The target is a response regulator transcription factor from Chloroflexota, and the sequence used here may cover just one of its domains. The site is mostly helical, combining a largely hydrophobic stretch near the C-terminus with a short segment from earlier in the chain.

Target sequence: MPDTKSQPESKVIQENTDSECESLSNRESEILDQLSCGTSNKTIADSLGITINTVEKHLTNIYKKLKVKSRMEAVLRWMKR

The starting binder is a nanobody of 116 residues: QVQLVESGGGLVQPRGSLRLSCAASGFISSILAISWYRQAPGKEREMVSTILIKVGVINYSDSVKGRFTISRDNAKNTVYLHMNSLKPEDTAVYYCNAYLKYGDPWGQGTQVTVSS

Here is the predicted structure of the unmutated complex.
């Protein structure tokens, strides 16, 4: 894996691992964008036409995918992608 | 490049108060968020508080809610941690950390010791 592509042909190589943000669904990305603005779960739910419980389910999946334990950690990870 | 310098640590009695400062310099417009972390001997570094610079959203860890307050002074490019009702378990080296698009610089740390 790393040895077979340790030197990509492109010039710029990330020394750090790429963010897991690339594996997020479109809905999960929409939620993260609103979280980054300080938007509440209720307002996110209203904005997306879904229930608060559905937003919370998405947040659980987001935290798992980003390997974070809190809303603020998720926002910080997202702002850096 | 962004540099951070913490100050304000010291020895304080229980139930006392202390204000830590995190002064930022360099490309400060690139700072997305500032966090305070702390690390006690033998423990992992833990988040204490974070402020998102643009929107001002603030988070606190459960262990400090109601006792610590984070604030900022944009004119001085400084973020403060106001610590009240200090307990011996608050004894730690306190670090500030800036979240940038690329890189997360840390300050050198400032020691806070709450005597028993």
């Amino acid at each position: 894996m790393p040895d077979t592509k340790s030197q990509p042909e492109s010039k710029v190589i990330q020394e750090n691992t790429d963010s897991e943000c690339e594996s997020l669904s479109n809905r999960e990305s929409e939620i993260l964008d609103q979280l980054s603005c300080g938007t509440s779960n209720k307002t996110i739910a209203d904005s997306l036409g879904i229930t608060i419980n559905t937003v919370e389910k998405h947040l659980t999946n987001i935290y798992k995918k980003l390997k974070v334990k809190s809303r603020m950690e998720a926002v910080l990870r997202w702002m850096k992608r | 490049q962004v540099q951070l310098v913490e100050s304000g640590g010291g020895l304080v009695q229980p139930r006392g108060s202390l204000r830590l400062s995190c002064a930022a310099s360099g490309f400060i417009s690139s700072i997305l968020a500032i966090s305070w972390y702390r690390q006690a001997p033998g423990k992992e570094r833990e988040m204490v508080s974070t402020i998102l610079i643009k929107v001002g959203v603030i988070n606190y860890s459960d262990s400090v809610k109601g006792r610590f307050t984070i604030s900022r002074d944009n004119a001085k490019n400084t973020v403060y941690l106001h610590m009240n009702s200090l307990k011996p378990e608050d004894t730690a080296v306190y670090y500030c950390n800036a979240y940038l698009k690329y890189g997360d610089p840390w300050g050198q740390g400032t020691q806070v010791t709450v005597s028993s």

Every structure here is predicted, and every verdict on binding is computed from those structures rather than measured. Residues are numbered sequentially along each chain, without an antibody numbering scheme.

At the start, the binder's CDR2 covers much of the site. Its Leu52 lies against target Met72, Val75 and Met79, its Thr50 and Asn59 meet target Met72, and its Val55 rests on target Cys37. From CDR1, Leu32 touches target Met79. CDR3 places Tyr99 on target Leu76, while its Lys101 hydrogen-bonds to the backbone of target Arg81 and its Asp104 forms a salt bridge with target Lys80. Each step mutates the best binder so far, called the reference, and is judged against it.

Step 1, L32I+K101W, gives a design that is less likely to bind, by the model. Isoleucine changes the branching beside target Met79, and tryptophan replaces the lysine that bonds to target Arg81. The variant cannot be placed reliably, so its contacts are unknown, and either mutation could be responsible.

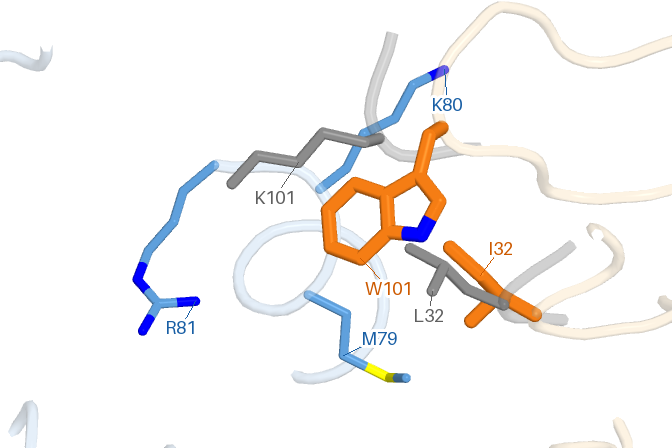
L32I+K101W beside target Met79, Lys80 and Arg81, with old side chains in gray, new ones in orange and target residues in blue. These views use one predicted model apiece and draw its polar contacts as dashes; a bond that most other predictions lack is treated as absent in the text.

With T50L+L52M in step 2, the modelled interface deteriorates. Both original residues touch target Met72, and both replacements are hydrophobic, yet no dependable binding geometry emerges. Shape may matter here as much as greasiness.

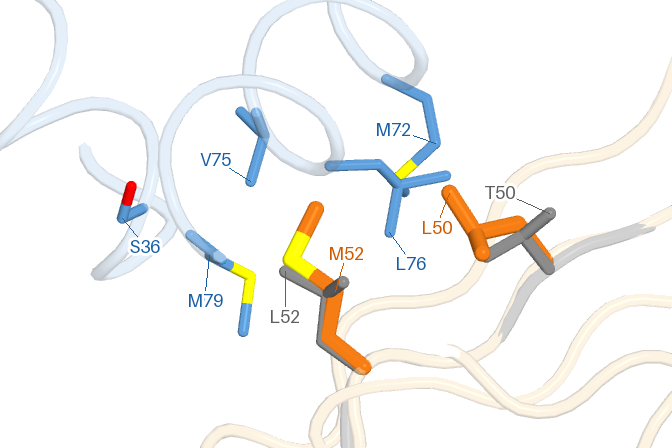
T50L+L52M laid onto the reference pose, with target Ser36, Met72, Val75, Leu76 and Met79.

Step 3 makes L52Y alone, and the result is expected to be a weaker binder. Leucine fits among target Met72, Val75 and Met79, whereas the tyrosine variant has no clear placement. A rigid ring with a polar tip probably suits this patch poorly.

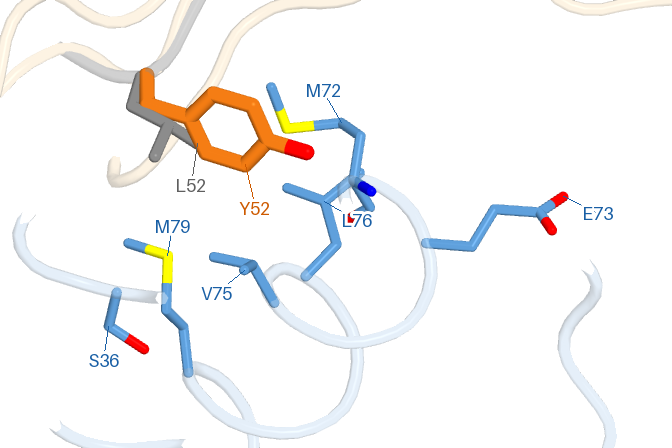
L52Y overlaid on the reference pose, with target Ser36, Met72, Glu73, Val75, Leu76 and Met79.

In step 4, K101F lowers the modelled likelihood of binding. A phenylalanine side chain cannot hydrogen-bond to the backbone of target Arg81, and the complex becomes uncertain. That arginine ends the chain shown, where a flexible, positive partner may be useful.

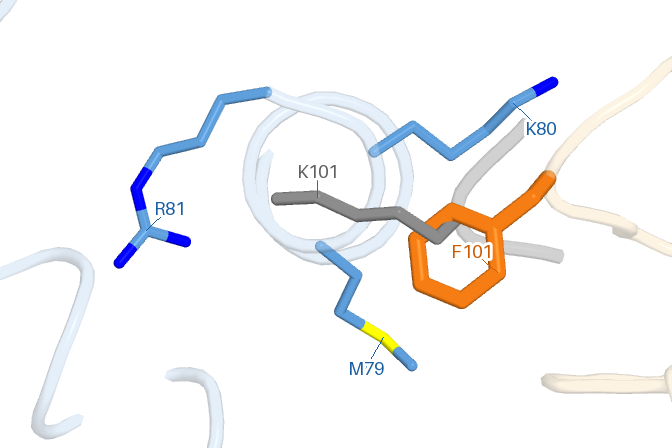
K101F near target Met79, Lys80 and Arg81.

V57N+K101D, step 5, also yields a weaker predicted binder. Binder Val57 only grazes target Gly38 and Met72, while aspartate shortens the side chain facing target Arg81 and reverses its charge. The reversal is a plausible cause, but paired mutations and an unresolved pose leave that open.

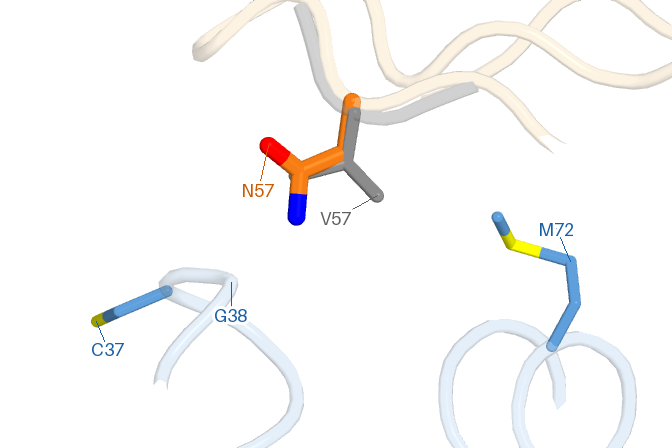
V57N on the reference pose, with target Cys37, Gly38 and Met72.

Step 6 brings T50S+D104Y, and the modelled interface deteriorates. Serine removes a methyl group beside target Met72, and tyrosine removes the charge that pairs with target Lys80. Either loss could explain why the nanobody finds no convincing position.

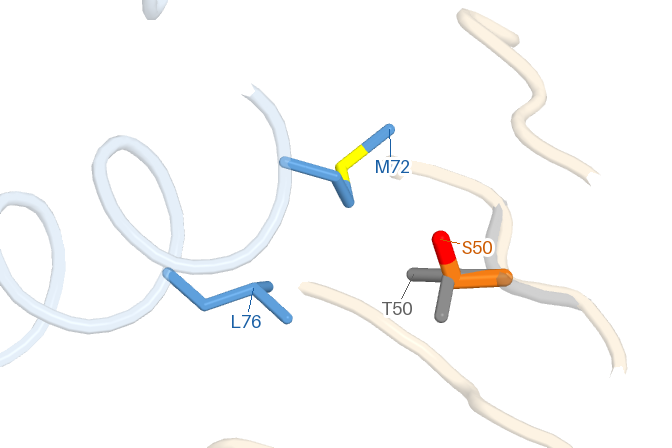
T50S superimposed on the reference pose, with target Met72 and Leu76.

After L100F+D104N in step 7, binding is less likely, by the model. Both positions face target Lys80, which binder Leu100 brushes and binder Asp104 holds by a salt bridge. Asparagine keeps aspartate's size without its charge, and phenylalanine adds bulk, but their contacts cannot be assigned with confidence.

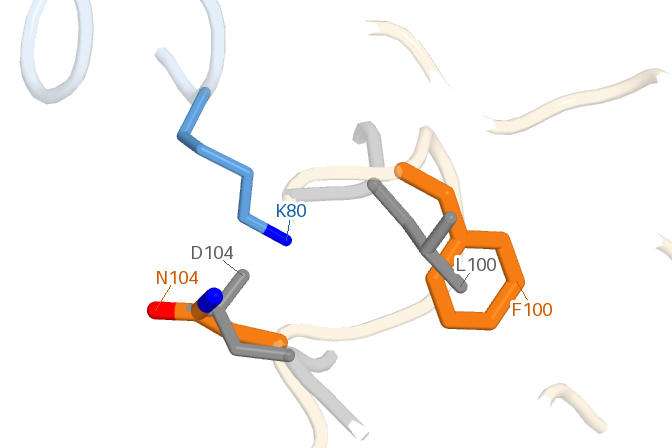
L100F+D104N around target Lys80.

Step 8 tests L32E, which is expected to weaken binding. A carboxylate replaces the leucine lying on target Met79, and the pose is no longer well defined. Methionine offers nothing to compensate a charge, which may account for the loss.

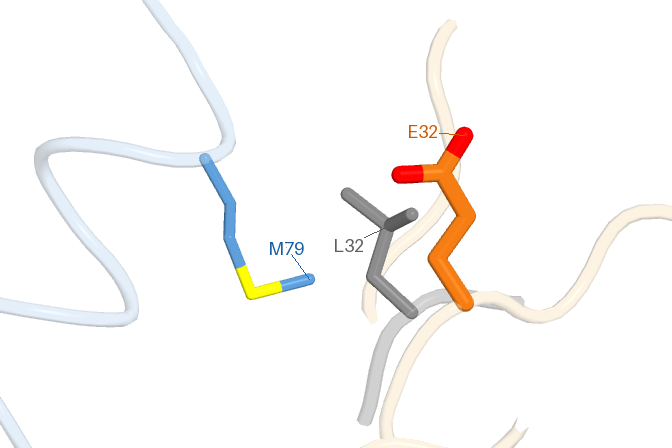
L32E next to target Met79.

The pair in step 9 is L32D+D104N, and the modelled interface again deteriorates. The design gives up both a hydrophobic partner for target Met79 and the salt bridge to target Lys80. No trustworthy arrangement results, and the two effects cannot be separated.

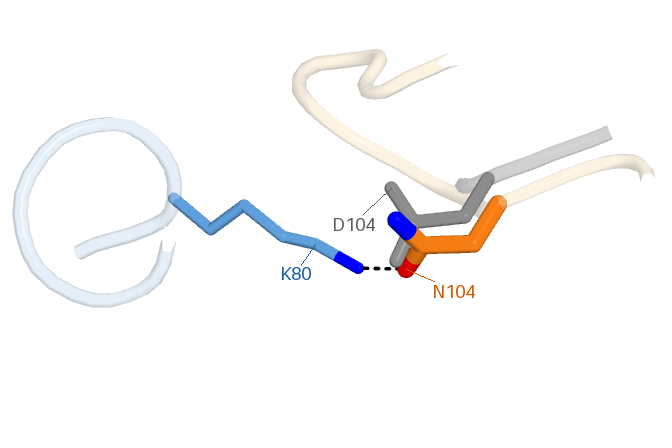
D104N next to target Lys80.

L52R, in step 10, leaves the nanobody less likely to bind, by the model. Its placement is uncertain, but a long, charged side chain would presumably be costly to bury where leucine meets target Met72, Val75 and Met79.

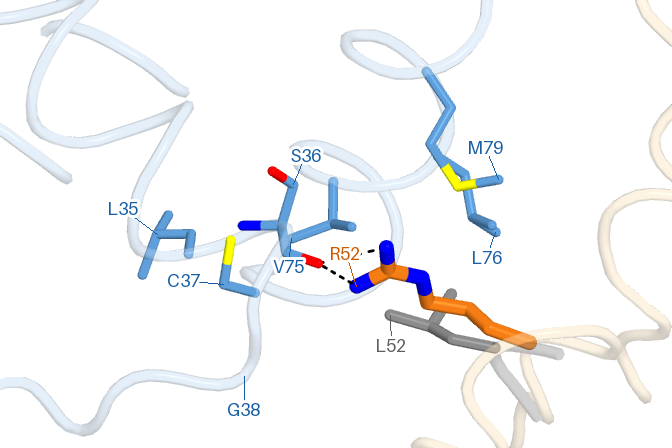
L52R with target Leu35, Ser36, Cys37, Gly38, Val75, Leu76 and Met79.

Step 11, D104W, produces a weaker expected binder. A bulky neutral ring replaces the acidic partner of target Lys80, and the model cannot settle on a complex. Because this mutation stands alone, it suggests that aspartate's charge, small size or both are useful.

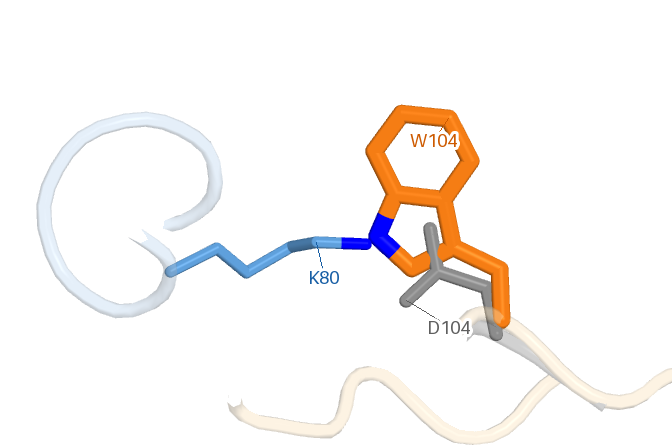
D104W laid onto the reference pose beside target Lys80.

With V55A+Y99H in step 12, the modelled interface improves. Binder Ala55 only skims target Ser36, where valine rested on target Cys37, and binder His99 keeps tyrosine's contact with target Leu76. Smaller side chains may let the loops settle more easily, but the contacts do not explain the gain or show which mutation supplies it. Both are carried forward in the new reference.

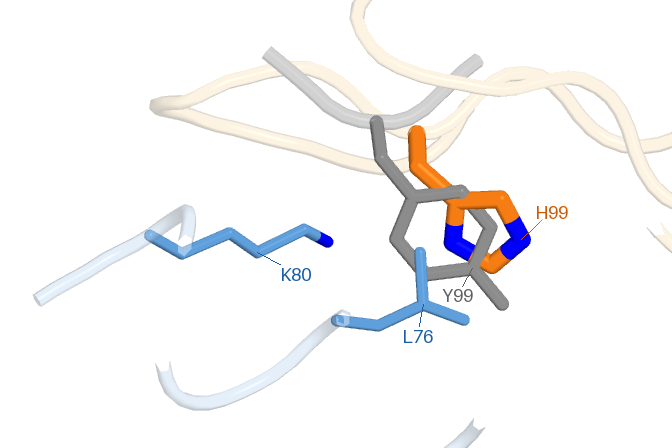
Y99H with target Leu76 and Lys80.

Step 13 adds I58N, and the design is more likely to bind, by the model. Asparagine, like isoleucine before it, makes only glancing contact with target Met72, but binder Ala55 now sits against target Cys37. The benefit may therefore be indirect, through a small adjustment of CDR2. The reference now carries V55A+I58N+Y99H.

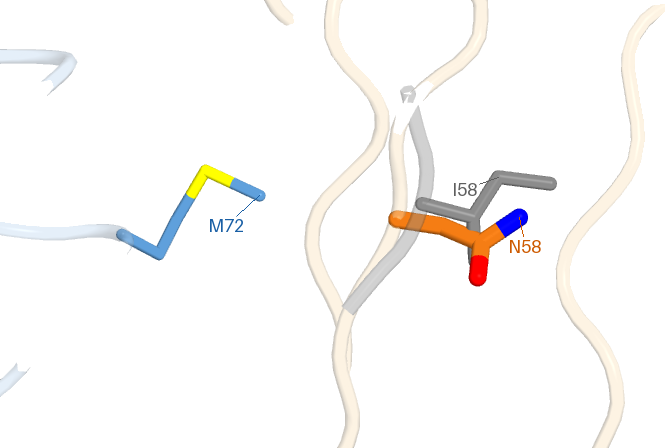
I58N near target Met72.

In step 14, L32R is expected to make a much weaker binder. Arginine still lies against target Met79 and adds a hydrogen bond to its backbone, while binder Thr50 gains contact with target Leu76. However, binder Lys101 loses both its packing against target Lys80 and its bond to target Arg81. The local gain seems to come at a greater cost to CDR3.

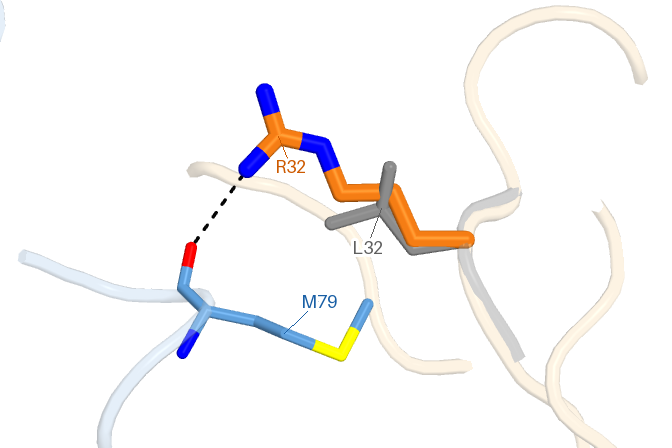
L32R beside target Met79, with the old binder laid onto the new pose.

N59Y+D104N, step 15, leaves the predicted likelihood of binding about unchanged. Where binder Asn59 met only target Met72, tyrosine hydrogen-bonds to the backbones of target Leu35 and Ser36 and lies against Gly38, Arg71, Met72 and Val75. Binder Asn104 holds target Lys80 by a hydrogen bond instead of a salt bridge.

The nanobody also shifts, bringing its Met47 onto target Met72 and Leu76 and its Thr50 onto Leu76. Its Leu52, Ala55 and Val57 leave target Met72, Cys37 and Gly38, respectively. Gains and losses may roughly cancel, and the reference stays as it is.

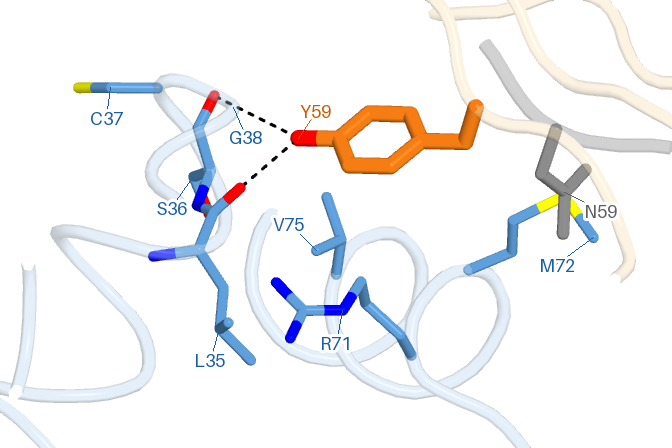
N59Y among target Leu35, Ser36, Cys37, Gly38, Arg71, Met72 and Val75.

Step 16 introduces L52K+L100G, and the modelled interface deteriorates sharply. Lysine brings charge to the hydrophobic patch of target Met72, Val75 and Met79, while glycine may loosen CDR3 near target Lys80. No reliable pose remains, and both mutations could contribute.

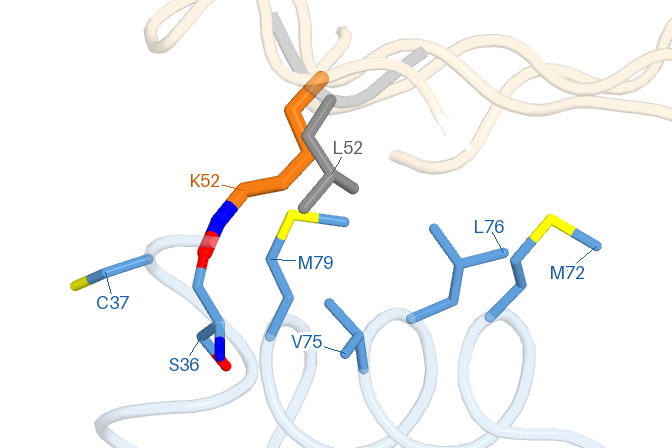
L52K with target Ser36, Cys37, Met72, Val75, Leu76 and Met79.

With L32W+L52F in step 17, the design is far less likely to bind, by the model. Both leucines touch target Met79, so two larger aromatic rings may crowd the same spot. The predicted complex is too uncertain to confirm this.

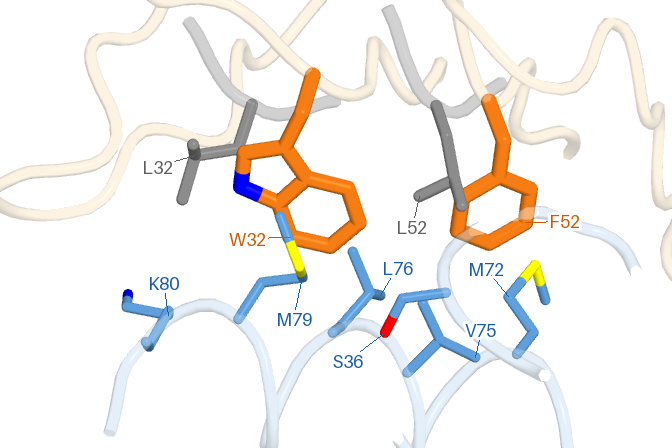
L32W+L52F with target Ser36, Met72, Val75, Leu76, Met79 and Lys80.

Step 18 is L32M, and a much weaker binder is predicted. Methionine keeps the contact with target Met79, and binder Met47 gains one with target Met72. Yet binder Leu52, Ala55 and Lys101 lose their packing against target Met72, Cys37 and Lys80, respectively. Even this conservative swap disturbs other loops, suggesting that leucine's shape helps seat the nanobody.

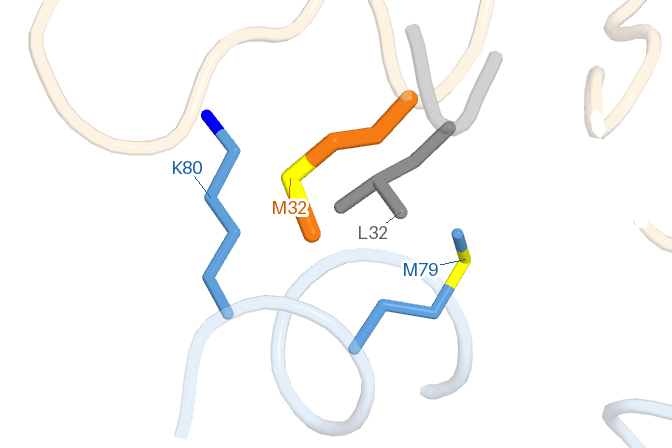
L32M near target Met79 and Lys80.

In step 19, A55T+N59Y is expected to give a stronger binder. Binder Tyr59 again hydrogen-bonds to the backbones of target Leu35 and Ser36, and it lies against Arg71, Met72 and Val75. Binder Thr55 has no stable target contact, whereas alanine touched target Cys37. The pose shifts, setting binder Met47 on target Met72 and Leu76 and binder Thr50 on Leu76. Meanwhile binder Leu32, Leu52 and Val57 part from target Met79, Met72 and Gly38, respectively.

Unlike in step 15, the tyrosine's contacts now coexist with the salt bridge to target Lys80. That plausibly explains the difference, although position 55 also differs and neither mutation is tested alone. Both are kept.

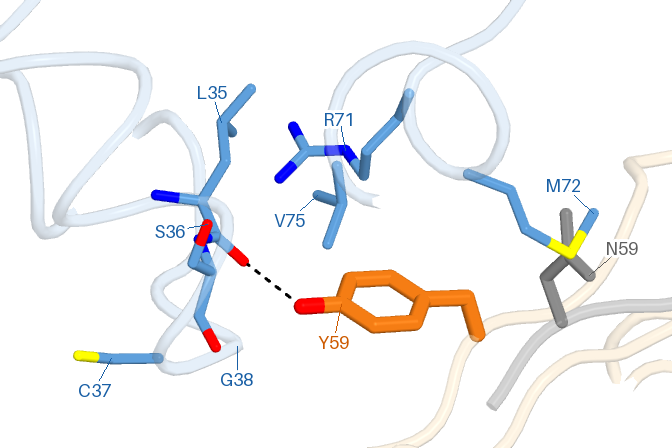
N59Y shown with target Leu35, Ser36, Cys37, Gly38, Arg71, Met72 and Val75.

The best design overall comes from step 19 and carries V55T+I58N+N59Y+Y99H relative to the start. By the model, it is far more likely to bind than the starting nanobody, although its interface is predicted with only moderate confidence.

Final sequence: QVQLVESGGGLVQPRGSLRLSCAASGFISSILAISWYRQAPGKEREMVSTILIKTGVNYYSDSVKGRFTISRDNAKNTVYLHMNSLKPEDTAVYYCNAHLKYGDPWGQGTQVTVSS

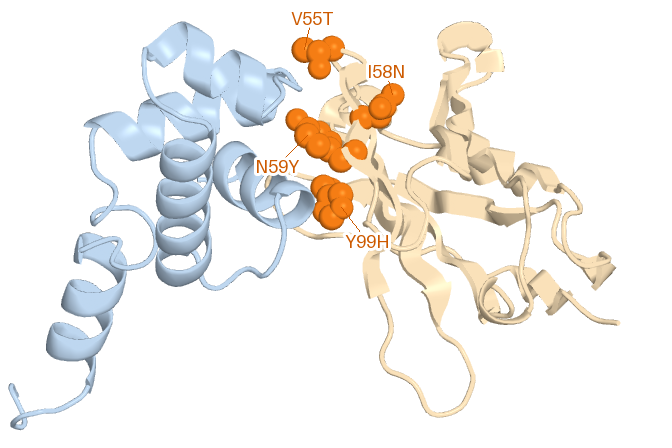
The whole final complex, with the target in pale blue, the binder in pale orange and the side chains that differ from the start as orange spheres.

The predictions favor a binder that covers the target's hydrophobic helix face and makes polar contacts at either side. In the middle, binder Leu52 meets target Val75 and Met79, while binder Thr50 and framework Met47 cover target Met72 and Leu76, with Met47 also reaching target Glu73. Binder His99 supplies a compact ring against target Leu76. On one side, binder Val57 touches target Cys37, and a tyrosine at binder position 59 links both parts of the site through packing and backbone hydrogen bonds. On the other, CDR3 offers an acidic Asp104 and the backbone of Leu100 to target Lys80, and a hydrogen-bond donor, Lys101, to target Arg81. Binder positions 55 and 58 accept small polar residues with little direct contact.

The predictions also favor keeping leucine at binder positions 32 and 52. Every design that replaces either fares worse, whether the substitute is charged, aromatic or aliphatic, even though Leu32 no longer rests on target Met79 in the final pose. They likewise argue against aromatic residues at binder positions 101 and 104, and against gaining one local contact at the expense of CDR3's hold on the end of the target chain.